# A nanobody at a helical methionine of a BON domain protein

A methionine projects from a helix in the middle of this binding site, with an arginine about one turn away on either side. The target is a BON domain-containing protein from Dyella, possibly a single domain of it, and the binder is a nanobody, followed here through a ranked series of variants. All structures and binding outcomes are computed rather than measured.

Target sequence: MRLRMMAGLAIWVAGQALAFQAAPAPTHQAASQIHSSADAQLQASVRRAIANDASLSDAGHRVVVIVSDSAVVLRGRVQDDAEKSRIDMLVRSVSGVKEVTDELDVKQ

Starting nanobody: EVQLVESGGGLVQPGRSLTLSCAASGFTVSSYAMGWYRQAPGKQRELVAAINSKSTQYADSVKGRFTISRDNAKNSIYLQMNSLRPEDTALYYCAALDRVRNQFYWGQGTQVTVSS

The two are predicted to dock like this:
């Protein structure tokens, strides 16, 4: 489900200029994509926060971020307990994150 | 110089309550995320509770029993621990992340022991 309104293009051409695309016919696909867009935006924000933290190792920068309904799952191997805790706190500090499941493993 | 000073740990019986405090100095609360972590012998350090702005998050094992709070005027955070269980026995650490300076700070830890 990736196509927003094109697959069932809203016949309602938004009053020309004002709502040309403003109010496509509500469909399950449109609602699903709006929900997915919010998760995609949150995932991007979390990834940006991780990328911008210069203190993280290469492994820390490559952790996997999975977002659904404002909940974040973190997976991957990181350098040590300090890095695991740092990424955990960093992700929880991102606006819009409501829950985190920290599945990061420390390299031995 | 940044310091996090924890207090309030101790030995308590199961079912009792404790309040942990963490006073920050050299560091303003408005520029960071803060939280409580704990580490039991032989276990990895784990999150207990976190607070940023007005959002709070909790580990599943403590939801409904523990409450994190922040007092910006006192530059402090707290952990109210109710209905304590033996499995809550651990060294509890205050932590702060300053995303502006890329600095992560830990307190010294305060021991909580829940035993008959």
């Amino acid at each position: 489900m990736r196509l927003r309104m094109m697959a069932g293009l809203a016949i309602w051409v938004a009053g020309q200029a004002l709502a040309f695309q403003a109010a496509p016919a509500p469909t399950h696909q449109a609602a699903s994509q709006i929900h997915s867009s919010a998760d995609a935006q949150l995932q991007a924000s979390v990834r940006r926060a991780i990328a911008n933290d210069a203190s993280l190792s290469d492994a820390g920068h490559r952790v996997v971020v999975i977002v659904s309904d404002s909940a974040v799952v973190l997976r991957g191997r990181v350098q040590d307990d300090a890095e695991k805790s740092r990424i955990d706190m960093l992700v929880r500090s991102v606006s819009g994150v409501k829950e985190v499941t920290d599945e990061l493993d420390v390299k031995q | 110089e940044v310091q996090l000073v924890e207090s309030g740990g101790g030995l308590v019986q199961p079912g009792r309550s404790l309040t942990l405090s963490c006073a920050a100095s050299g560091f303003t609360v408005s520029s960071y995320a803060m939280g409580w972590y704990r580490q039991a012998p032989g276990k990895q350090r784990e999150l207990v509770a976190a607070i940023n702005s007005k959002s709070t998050q909790y580990a599943d094992s403590v939801k409904g029993r523990f409450t994190i709070s922040r007092d910006n005027a006192k530059n402090s955070i707290y952990l109210q621990m109710n209905s304590l269980r033996p499995e809550d026995t651990a060294l509890y650490y205050c932590a702060a992340l300053d995303r502006v300076r890329n600095q992560f700070y830990w307190g010294q830890g305060t021991q909580v022991t829940v035993s008959s």

Numbering runs sequentially along each chain, without an antibody scheme.

The methionine is target Met89, and binder Ala33, Tyr37, Leu97 and Phe104 gather around it. In the binder's CDR2 loop, Asn52 and Gln57 hydrogen-bond to the backbone of target Arg92. In CDR3, the backbone of Asn102 bonds to target Arg86. This design is the first running best, and substitutions carry forward only when a variant outranks the running best.

## Trial 1: Q57P and A95S

Do Q57P and A95S affect how the nanobody binds? They seem to: predicted binding weakens sharply.

Binder Gln57 hydrogen-bonds to target Arg92 and to the backbones of Arg92 and Val97, while Ala95, in CDR3, only grazes target Met89. The variant cannot be placed reliably. Proline has no amide side chain to make those bonds, a plausible cause, although the serine may contribute.

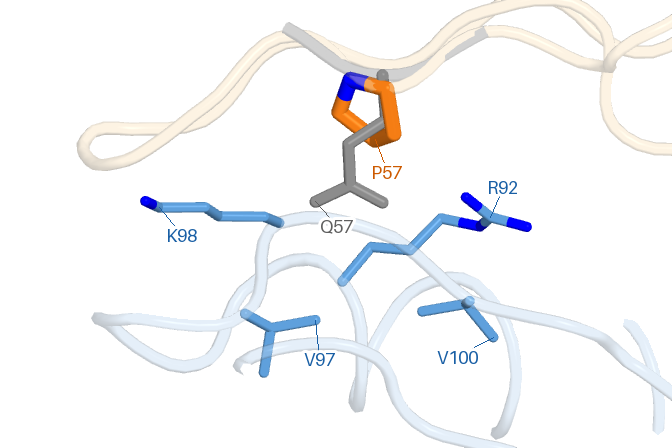
Q57P overlaid on the earlier pose, with the old side chain gray, the new one orange, and target Arg92, Val97 and Lys98 blue. Dashes in these pictures mark polar contacts in a single prediction; the text follows the consensus of the predictions, so the two can differ.

## Trial 2: L97Y

Is L97Y enhancing, neutral or detrimental for affinity? Strongly detrimental, by prediction.

Leu97, in the binder's CDR3, rests against target Met89 and Leu90, a hydrophobic patch well matched to an aliphatic side chain. With tyrosine, no dependable pose emerges. Its rigid ring and polar hydroxyl probably fit this space poorly.

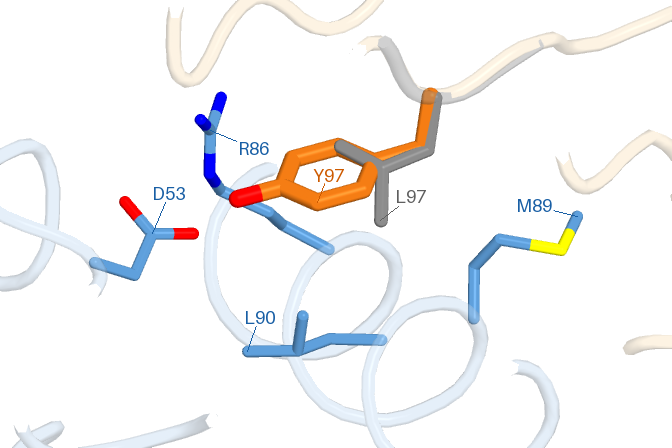
L97Y overlaid on the earlier pose, near target Asp53, Arg86, Met89 and Leu90.

## Trial 3: L97K and R99P

Are L97K and R99P worth making? Probably not; binding is predicted to fall steeply.

Binder Leu97 and Arg99 both lean on target Leu90, and Arg99 also hydrogen-bonds to target Ser93. The new contacts are uncertain. Lysine would bring charge to a hydrophobic patch, while proline would remove a hydrogen-bond donor and constrain CDR3, so either could be responsible.

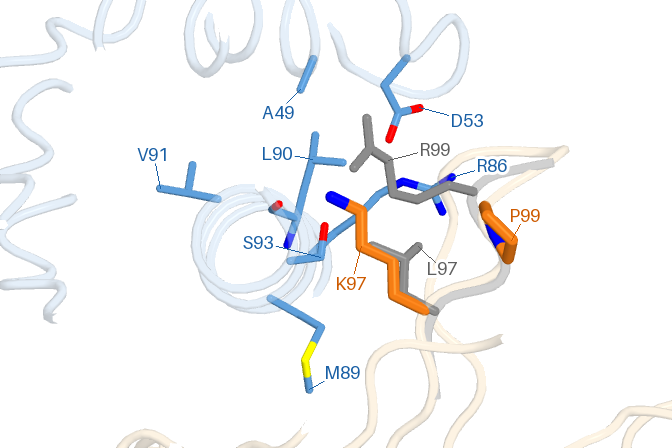
L97K and R99P overlaid on the earlier pose, near target Met89, Leu90 and Ser93.

## Trial 4: N52V and F104Q

Do N52V and F104Q damage binding? They do; modelled binding suffers badly.

Binder Asn52 bonds to the backbone of target Arg92, and Phe104, in CDR3, covers target Ser85, Arg86 and Met89. The variant finds no convincing position. Valine's side chain cannot hydrogen-bond and glutamine offers less hydrophobic surface, so both contacts may suffer.

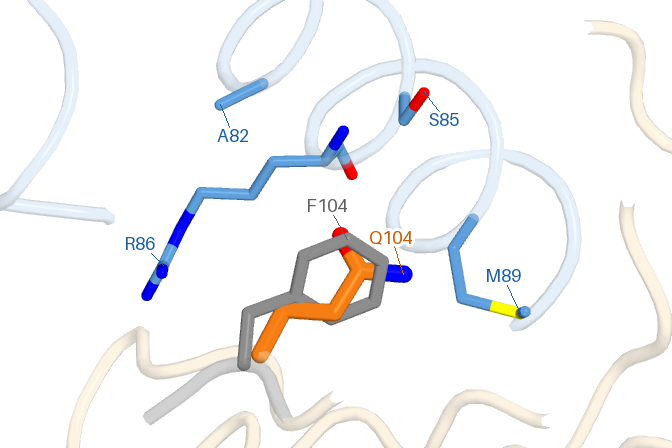
F104Q overlaid on the earlier pose, near target Ser85, Arg86 and Met89.

## Trial 5: A50R and S55D

After A50R and S55D, does the nanobody bind more or less avidly? Far less avidly, the prediction suggests.

Both CDR2 residues start with faint contacts, Ala50 to target Met89 and Arg92, and Ser55 to target Val97. The variant's placement is unresolved. A long, positive arginine may crowd the helix and repel target Arg92, but its effect cannot be separated from the aspartate's.

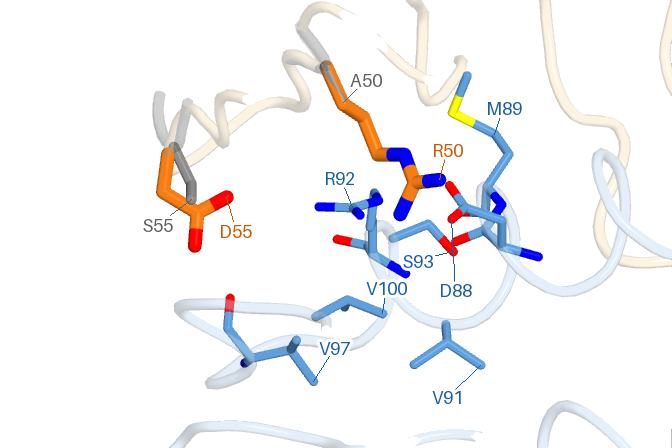
A50R and S55D overlaid on the earlier pose, near target Met89, Arg92 and Val97.

## Trial 6: N52V, N102G and F104Q

Do N52V, N102G and F104Q leave binding better or worse than the running best? Much worse, as computed.

This repeats trial 4 and adds glycine in CDR3, again without a trustworthy pose. Binder Asn102 reaches target Arg86 through its backbone, a bond glycine could in principle keep. Since the other two substitutions already fare poorly together, little can be learned about the glycine.

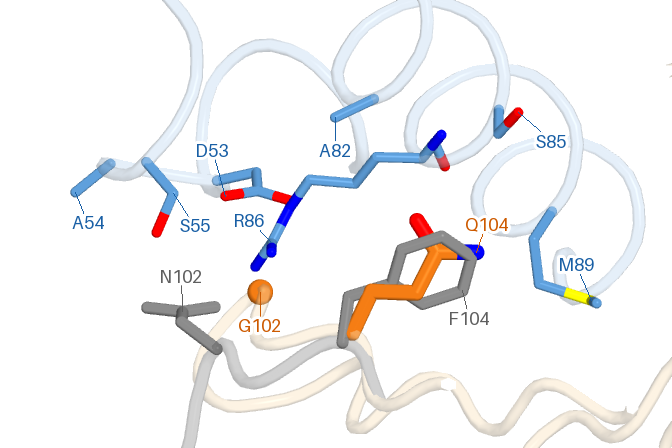
F104Q and N102G overlaid on the earlier pose, near target Asp53, Arg86 and Met89.

## Trial 7: N102Q

Does N102Q affect how the nanobody binds? It seems to: predicted binding improves greatly.

Binder Gln102 keeps the backbone bond that asparagine makes to target Arg86 and adds another to target Ser55. Its side chain hydrogen-bonds to the backbones of target Asn52 and Ala54 and lies against target Asp53 and Ala54. One extra methylene apparently lets the amide reach a second stretch of the target, beside the central helix. N102Q carries forward in the running best.

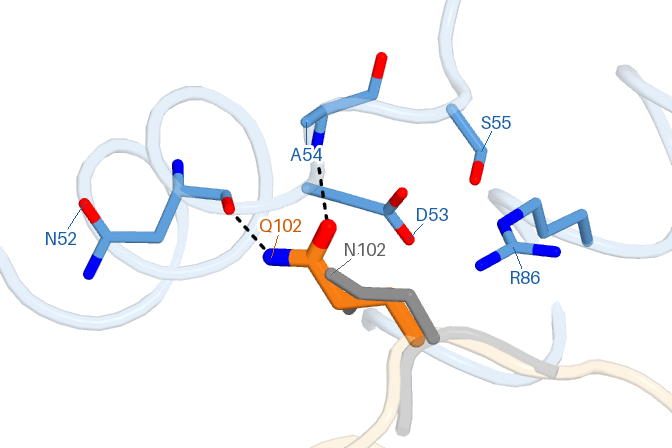
N102Q with target Asn52, Asp53, Ala54, Ser55 and Arg86.

## Trial 8: N52S, S55T and L97F

How should N52S, S55T and L97F be classed: enhancing, neutral or detrimental? Detrimental, with a large predicted loss.

No reliable complex is obtained. At binder position 52, serine may be too short to keep the bond to target Arg92, while threonine adds bulk where binder Ser55 skims target Val97. Phenylalanine puts a ring against target Met89 and Leu90, echoing L97Y, though it is not isolated here.

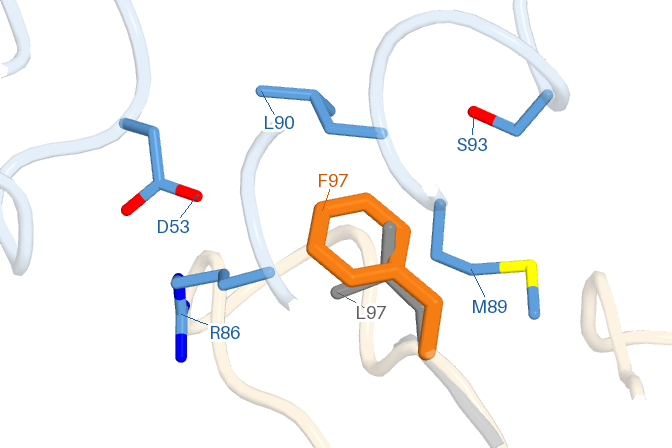
L97F overlaid on the earlier pose, near target Met89, Leu90 and Ser93.

## Trial 9: A50L, N52L and F104Y

Would A50L, N52L and F104Y pay off? Probably not; a steep drop in binding is expected.

In the running best, binder Ala50 and Phe104 both touch target Met89. Leucine and tyrosine enlarge those side chains, while N52L removes the amide that bonds to target Arg92. Crowding and a lost hydrogen bond are reasonable guesses, with no settled pose to confirm them.

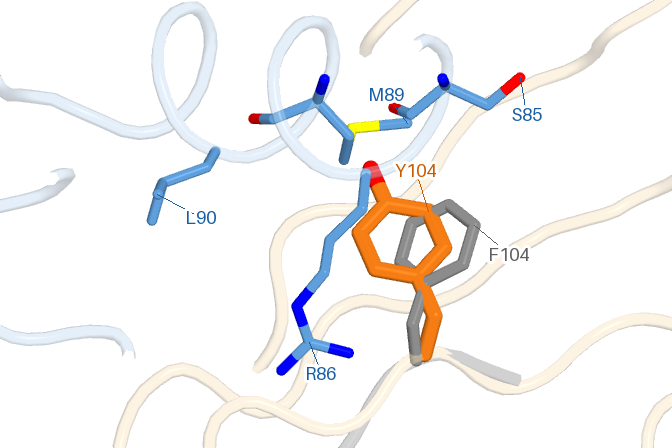
F104Y overlaid on the earlier pose, near target Ser85, Arg86 and Met89.

## Trial 10: K54D and F104M

Do K54D and F104M damage binding? They don't; predicted binding improves.

In CDR2, Lys54 hardly reaches target Ser95, whereas Asp54 hydrogen-bonds to it and to the backbone of target Gly96. Binder Ser55 also gains a bond to the backbone of target Val97. Binder Met104 retains phenylalanine's contacts with target Ser85, Arg86 and Met89. The gain could come from the new polar bonds, from methionine's flexible packing, or from both. Both substitutions join the running best.

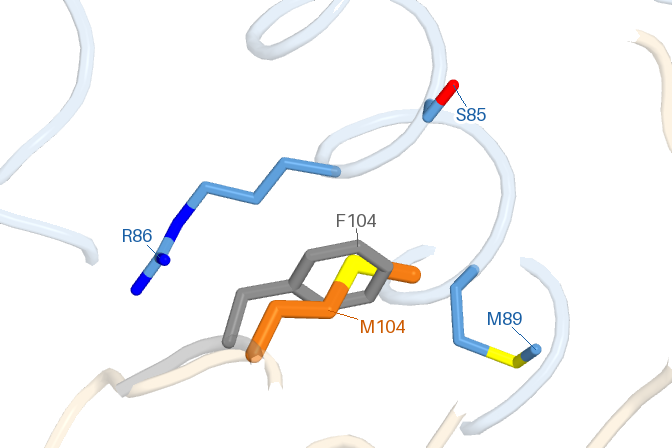
F104M with target Ser85, Arg86 and Met89.

## Trial 11: N52I, D54R and M104Q

With N52I, D54R and M104Q, is binding more or less avid? Much less avid, according to the prediction.

Isoleucine removes the amide bonded to target Arg92, arginine reverses the charge facing target Ser95 and Gly96, and glutamine puts a polar group by target Met89. The variant has no well-defined pose, and any of these changes could matter.

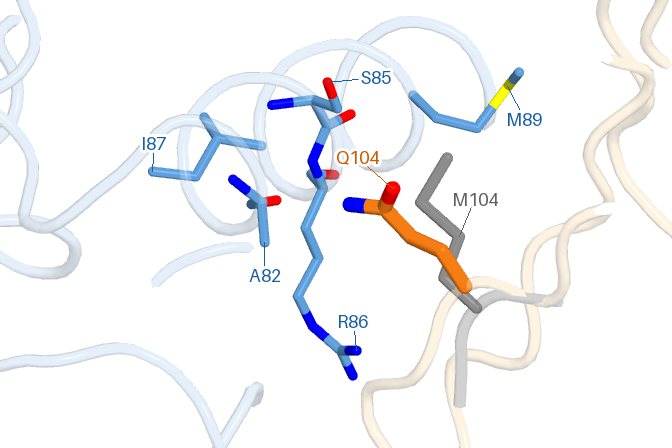
M104Q overlaid on the earlier pose, near target Ser85, Arg86 and Met89.

## Trial 12: N52T, D54S and Q102H

Is binding better or worse than the running best with N52T, D54S and Q102H? Better, as modelled.

Binder Thr52 trades the bond to target Arg92 for packing against target Ser93, and binder Ser54 gives up aspartate's hydrogen bonds. Binder His102 loses glutamine's bonds to target Asn52, Ala54 and Arg86, but stays against target Asp53 and now hydrogen-bonds to it. Elsewhere, binder Ala33 regains target Met89, binder Ser55 loses its bond to target Val97, and binder Met104 leaves target Arg86.

Histidine is a suitable donor for a carboxylate, but with so many bonds lost, the contacts do not fully explain the gain. All three substitutions pass into the running best.

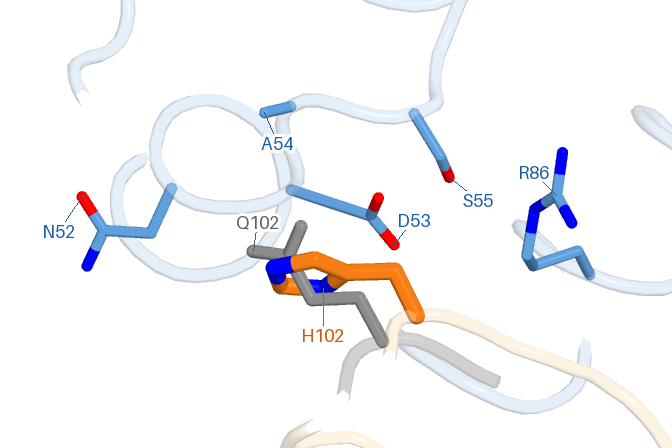
Q102H with target Asn52, Asp53, Ala54 and Arg86.

## Trial 13: T52V and Q57E

Do T52V and Q57E change how the nanobody binds? They appear to: computed binding weakens greatly.

The nanobody adopts a different pose. Its Val52 meets target Ala82 and Ser85 instead of Ser93, and its Glu57 lies against target Arg86, away from Arg92 and Val97. Both substitutions preserve shape but remove a hydrogen-bond donor, suggesting that shape alone does not hold CDR2 in place.

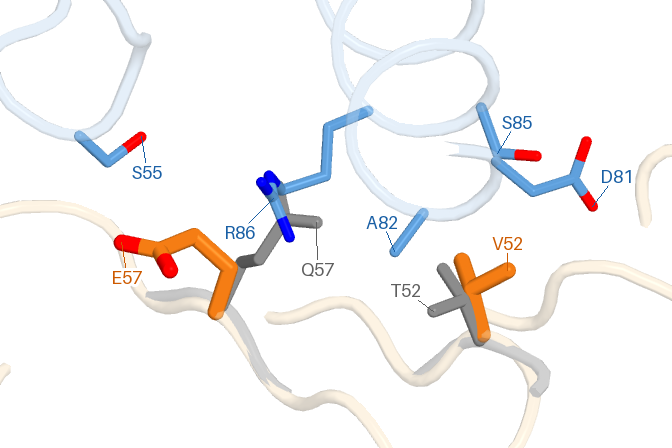
Q57E and T52V near target Ala82, Ser85 and Arg86, with the old binder overlaid on the new pose.

## Trial 14: G35V and M104I

Are G35V and M104I enhancing, neutral or detrimental together? Severely detrimental to predicted affinity.

Gly35, in CDR1, just brushes target Met89, while binder Met104 lies on target Ser85 and Met89. The variant cannot be positioned with confidence. Valine may fill space that the target methionine needs, and branched isoleucine may adapt less readily to the helix.

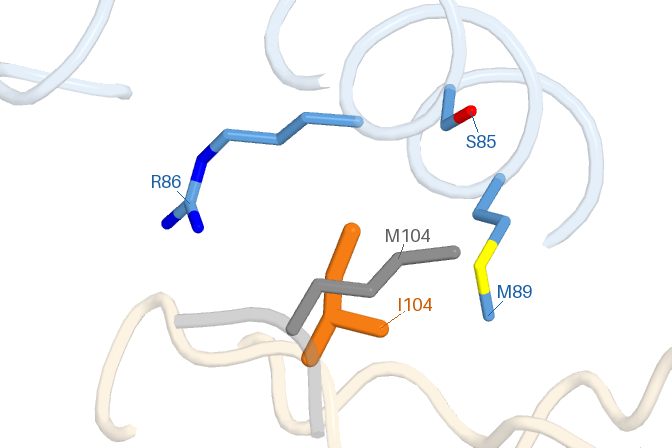
M104I with target Ser85, Arg86 and Met89.

## Trial 15: A33F, A50I and T52Y

Is it worth combining A33F, A50I and T52Y? Probably not; binding is predicted to fall a long way.

In CDR1, Phe33 keeps alanine's contact with target Ser93 but loses Met89. Binder Ile50 touches target Arg92 as well as Met89, while binder Tyr52 finds no stable partner. Binder Gln57 loses target Val97 and Lys98, and the framework picks up target Asp81 and Lys84. The added bulk seems to shift the nanobody on the helix.

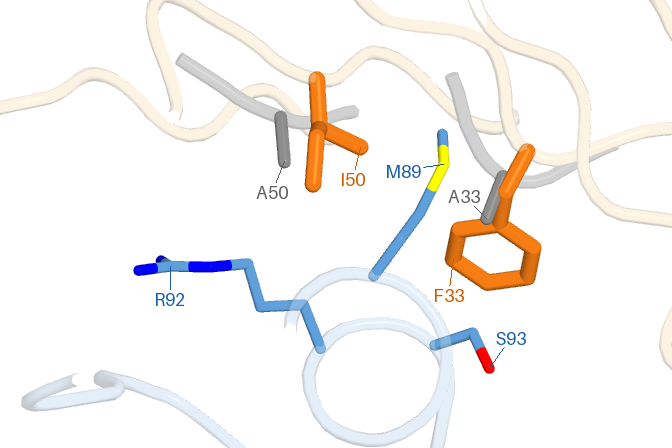
A33F and A50I with target Met89, Arg92 and Ser93.

## Trial 16: T52H and M104I

Do T52H and M104I harm binding? They do; predicted binding suffers heavily.

Binder His52 stays on target Ser93 and adds a bond to its backbone, while binder Ile104 keeps target Met89 and exchanges Ser85 for Arg86. Binder Ala95 gains contact with target Met89, but binder Ala33 and Ala50 lose it, and Tyr37 loses its bond to the backbone of target Ser85. Disturbed central packing may outweigh the new hydrogen bond.

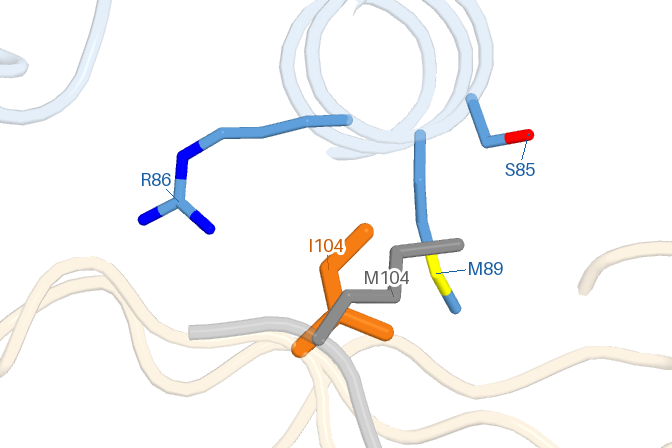
M104I beside target Ser85, Arg86 and Met89.

## Trial 17: T52I and S55Y

After T52I and S55Y, does the nanobody hold the target more or less avidly? Far less avidly, in the model.

Binder position 52 moves from target Ser93 to Ala82, Ser85 and Arg86, and binder Tyr55 makes no lasting contact where serine had faint ones. The bonds from binder Arg99 to target Ser93 and binder His102 to target Asp53 disappear. A bulkier CDR2 may displace the whole binding face.

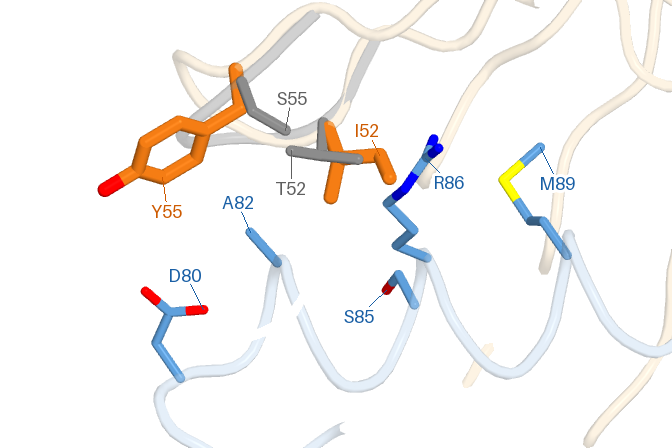
T52I and S55Y near target Ala82, Ser85 and Arg86, with the old binder overlaid on the new pose.

## Trial 18: G35D

Does G35D leave binding better or worse than the running best? Far worse, by prediction.

Binder Gly35 sits at the edge of contact with target Met89. Asp35 instead forms a salt bridge with target Arg86, in a different pose. A carboxylate is probably hard to accommodate beside the methionine, and the new ion pair does not appear to compensate.

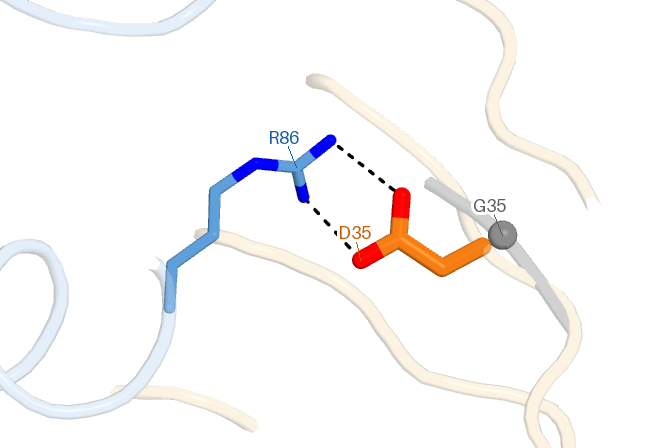
G35D near target Arg86, with the old binder overlaid on the new pose.

## Trial 19: T52E

Does T52E affect binding to the target? It seems to: expected binding is much weaker.

Binder Glu52 rests on target Ser93, as threonine does. Binder Ala33 loses that serine, and binder Met104 gains target Arg86. These small changes do not explain so large a loss, though partly burying a longer, charged side chain may be costly.

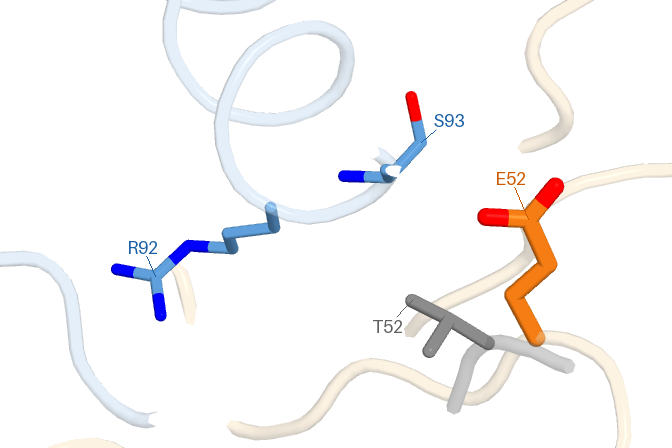
T52E with target Arg92 and Ser93.

## The overall best design

The variant from trial 12 is the overall best, with a confidently modelled interface and predicted binding far better than the start. It differs from the starting nanobody by N52T, K54S, N102H and F104M.

Final sequence: EVQLVESGGGLVQPGRSLTLSCAASGFTVSSYAMGWYRQAPGKQRELVAAITSSSTQYADSVKGRFTISRDNAKNSIYLQMNSLRPEDTALYYCAALDRVRHQMYWGQGTQVTVSS

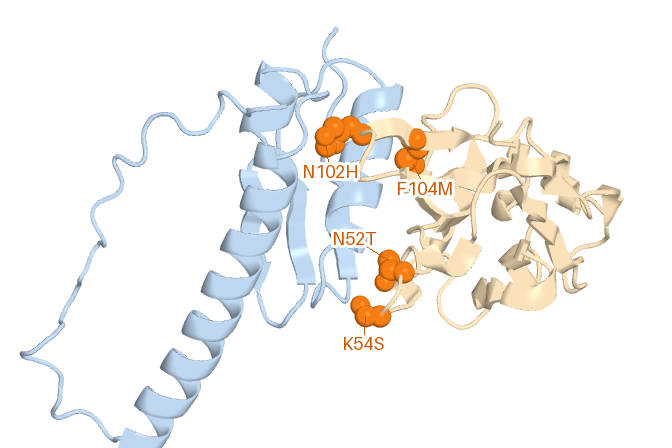
The final complex, with the target pale blue, the binder pale orange and the side chains that differ from the start as orange spheres.

## What this target wants from a binder

The predictions favor a close, largely hydrophobic enclosure for target Met89: small binder residues at 33, 35 and 50, leucine at 97, and methionine or phenylalanine at 104. Framework Tyr37 adds packing and hydrogen bonds to target Ser85 and Asp88. Binder Leu47 and Trp106 lie on target Arg92 and Ser85 respectively, and binder Lys63 pairs with target Glu99, although no trial varies these framework positions.

Around that center, they favor polar anchors. Binder Gln57 bonds to target Arg92 and Val97, and binder Arg99 to target Ser93. At binder position 102, glutamine or histidine reaches the target loop around Asp53, and N102Q is the only gain traced to a single substitution. Binder position 52 does best with compact, neutral threonine or asparagine.

The clearest things to avoid are tyrosine at binder position 97, aspartate at 35 and glutamate at 52, each predicted to weaken binding greatly on its own. Bulk at 33 or 50, proline or glutamate at 57, and glutamine, isoleucine or tyrosine at 104 also look unfavorable, though that evidence comes only from combined substitutions.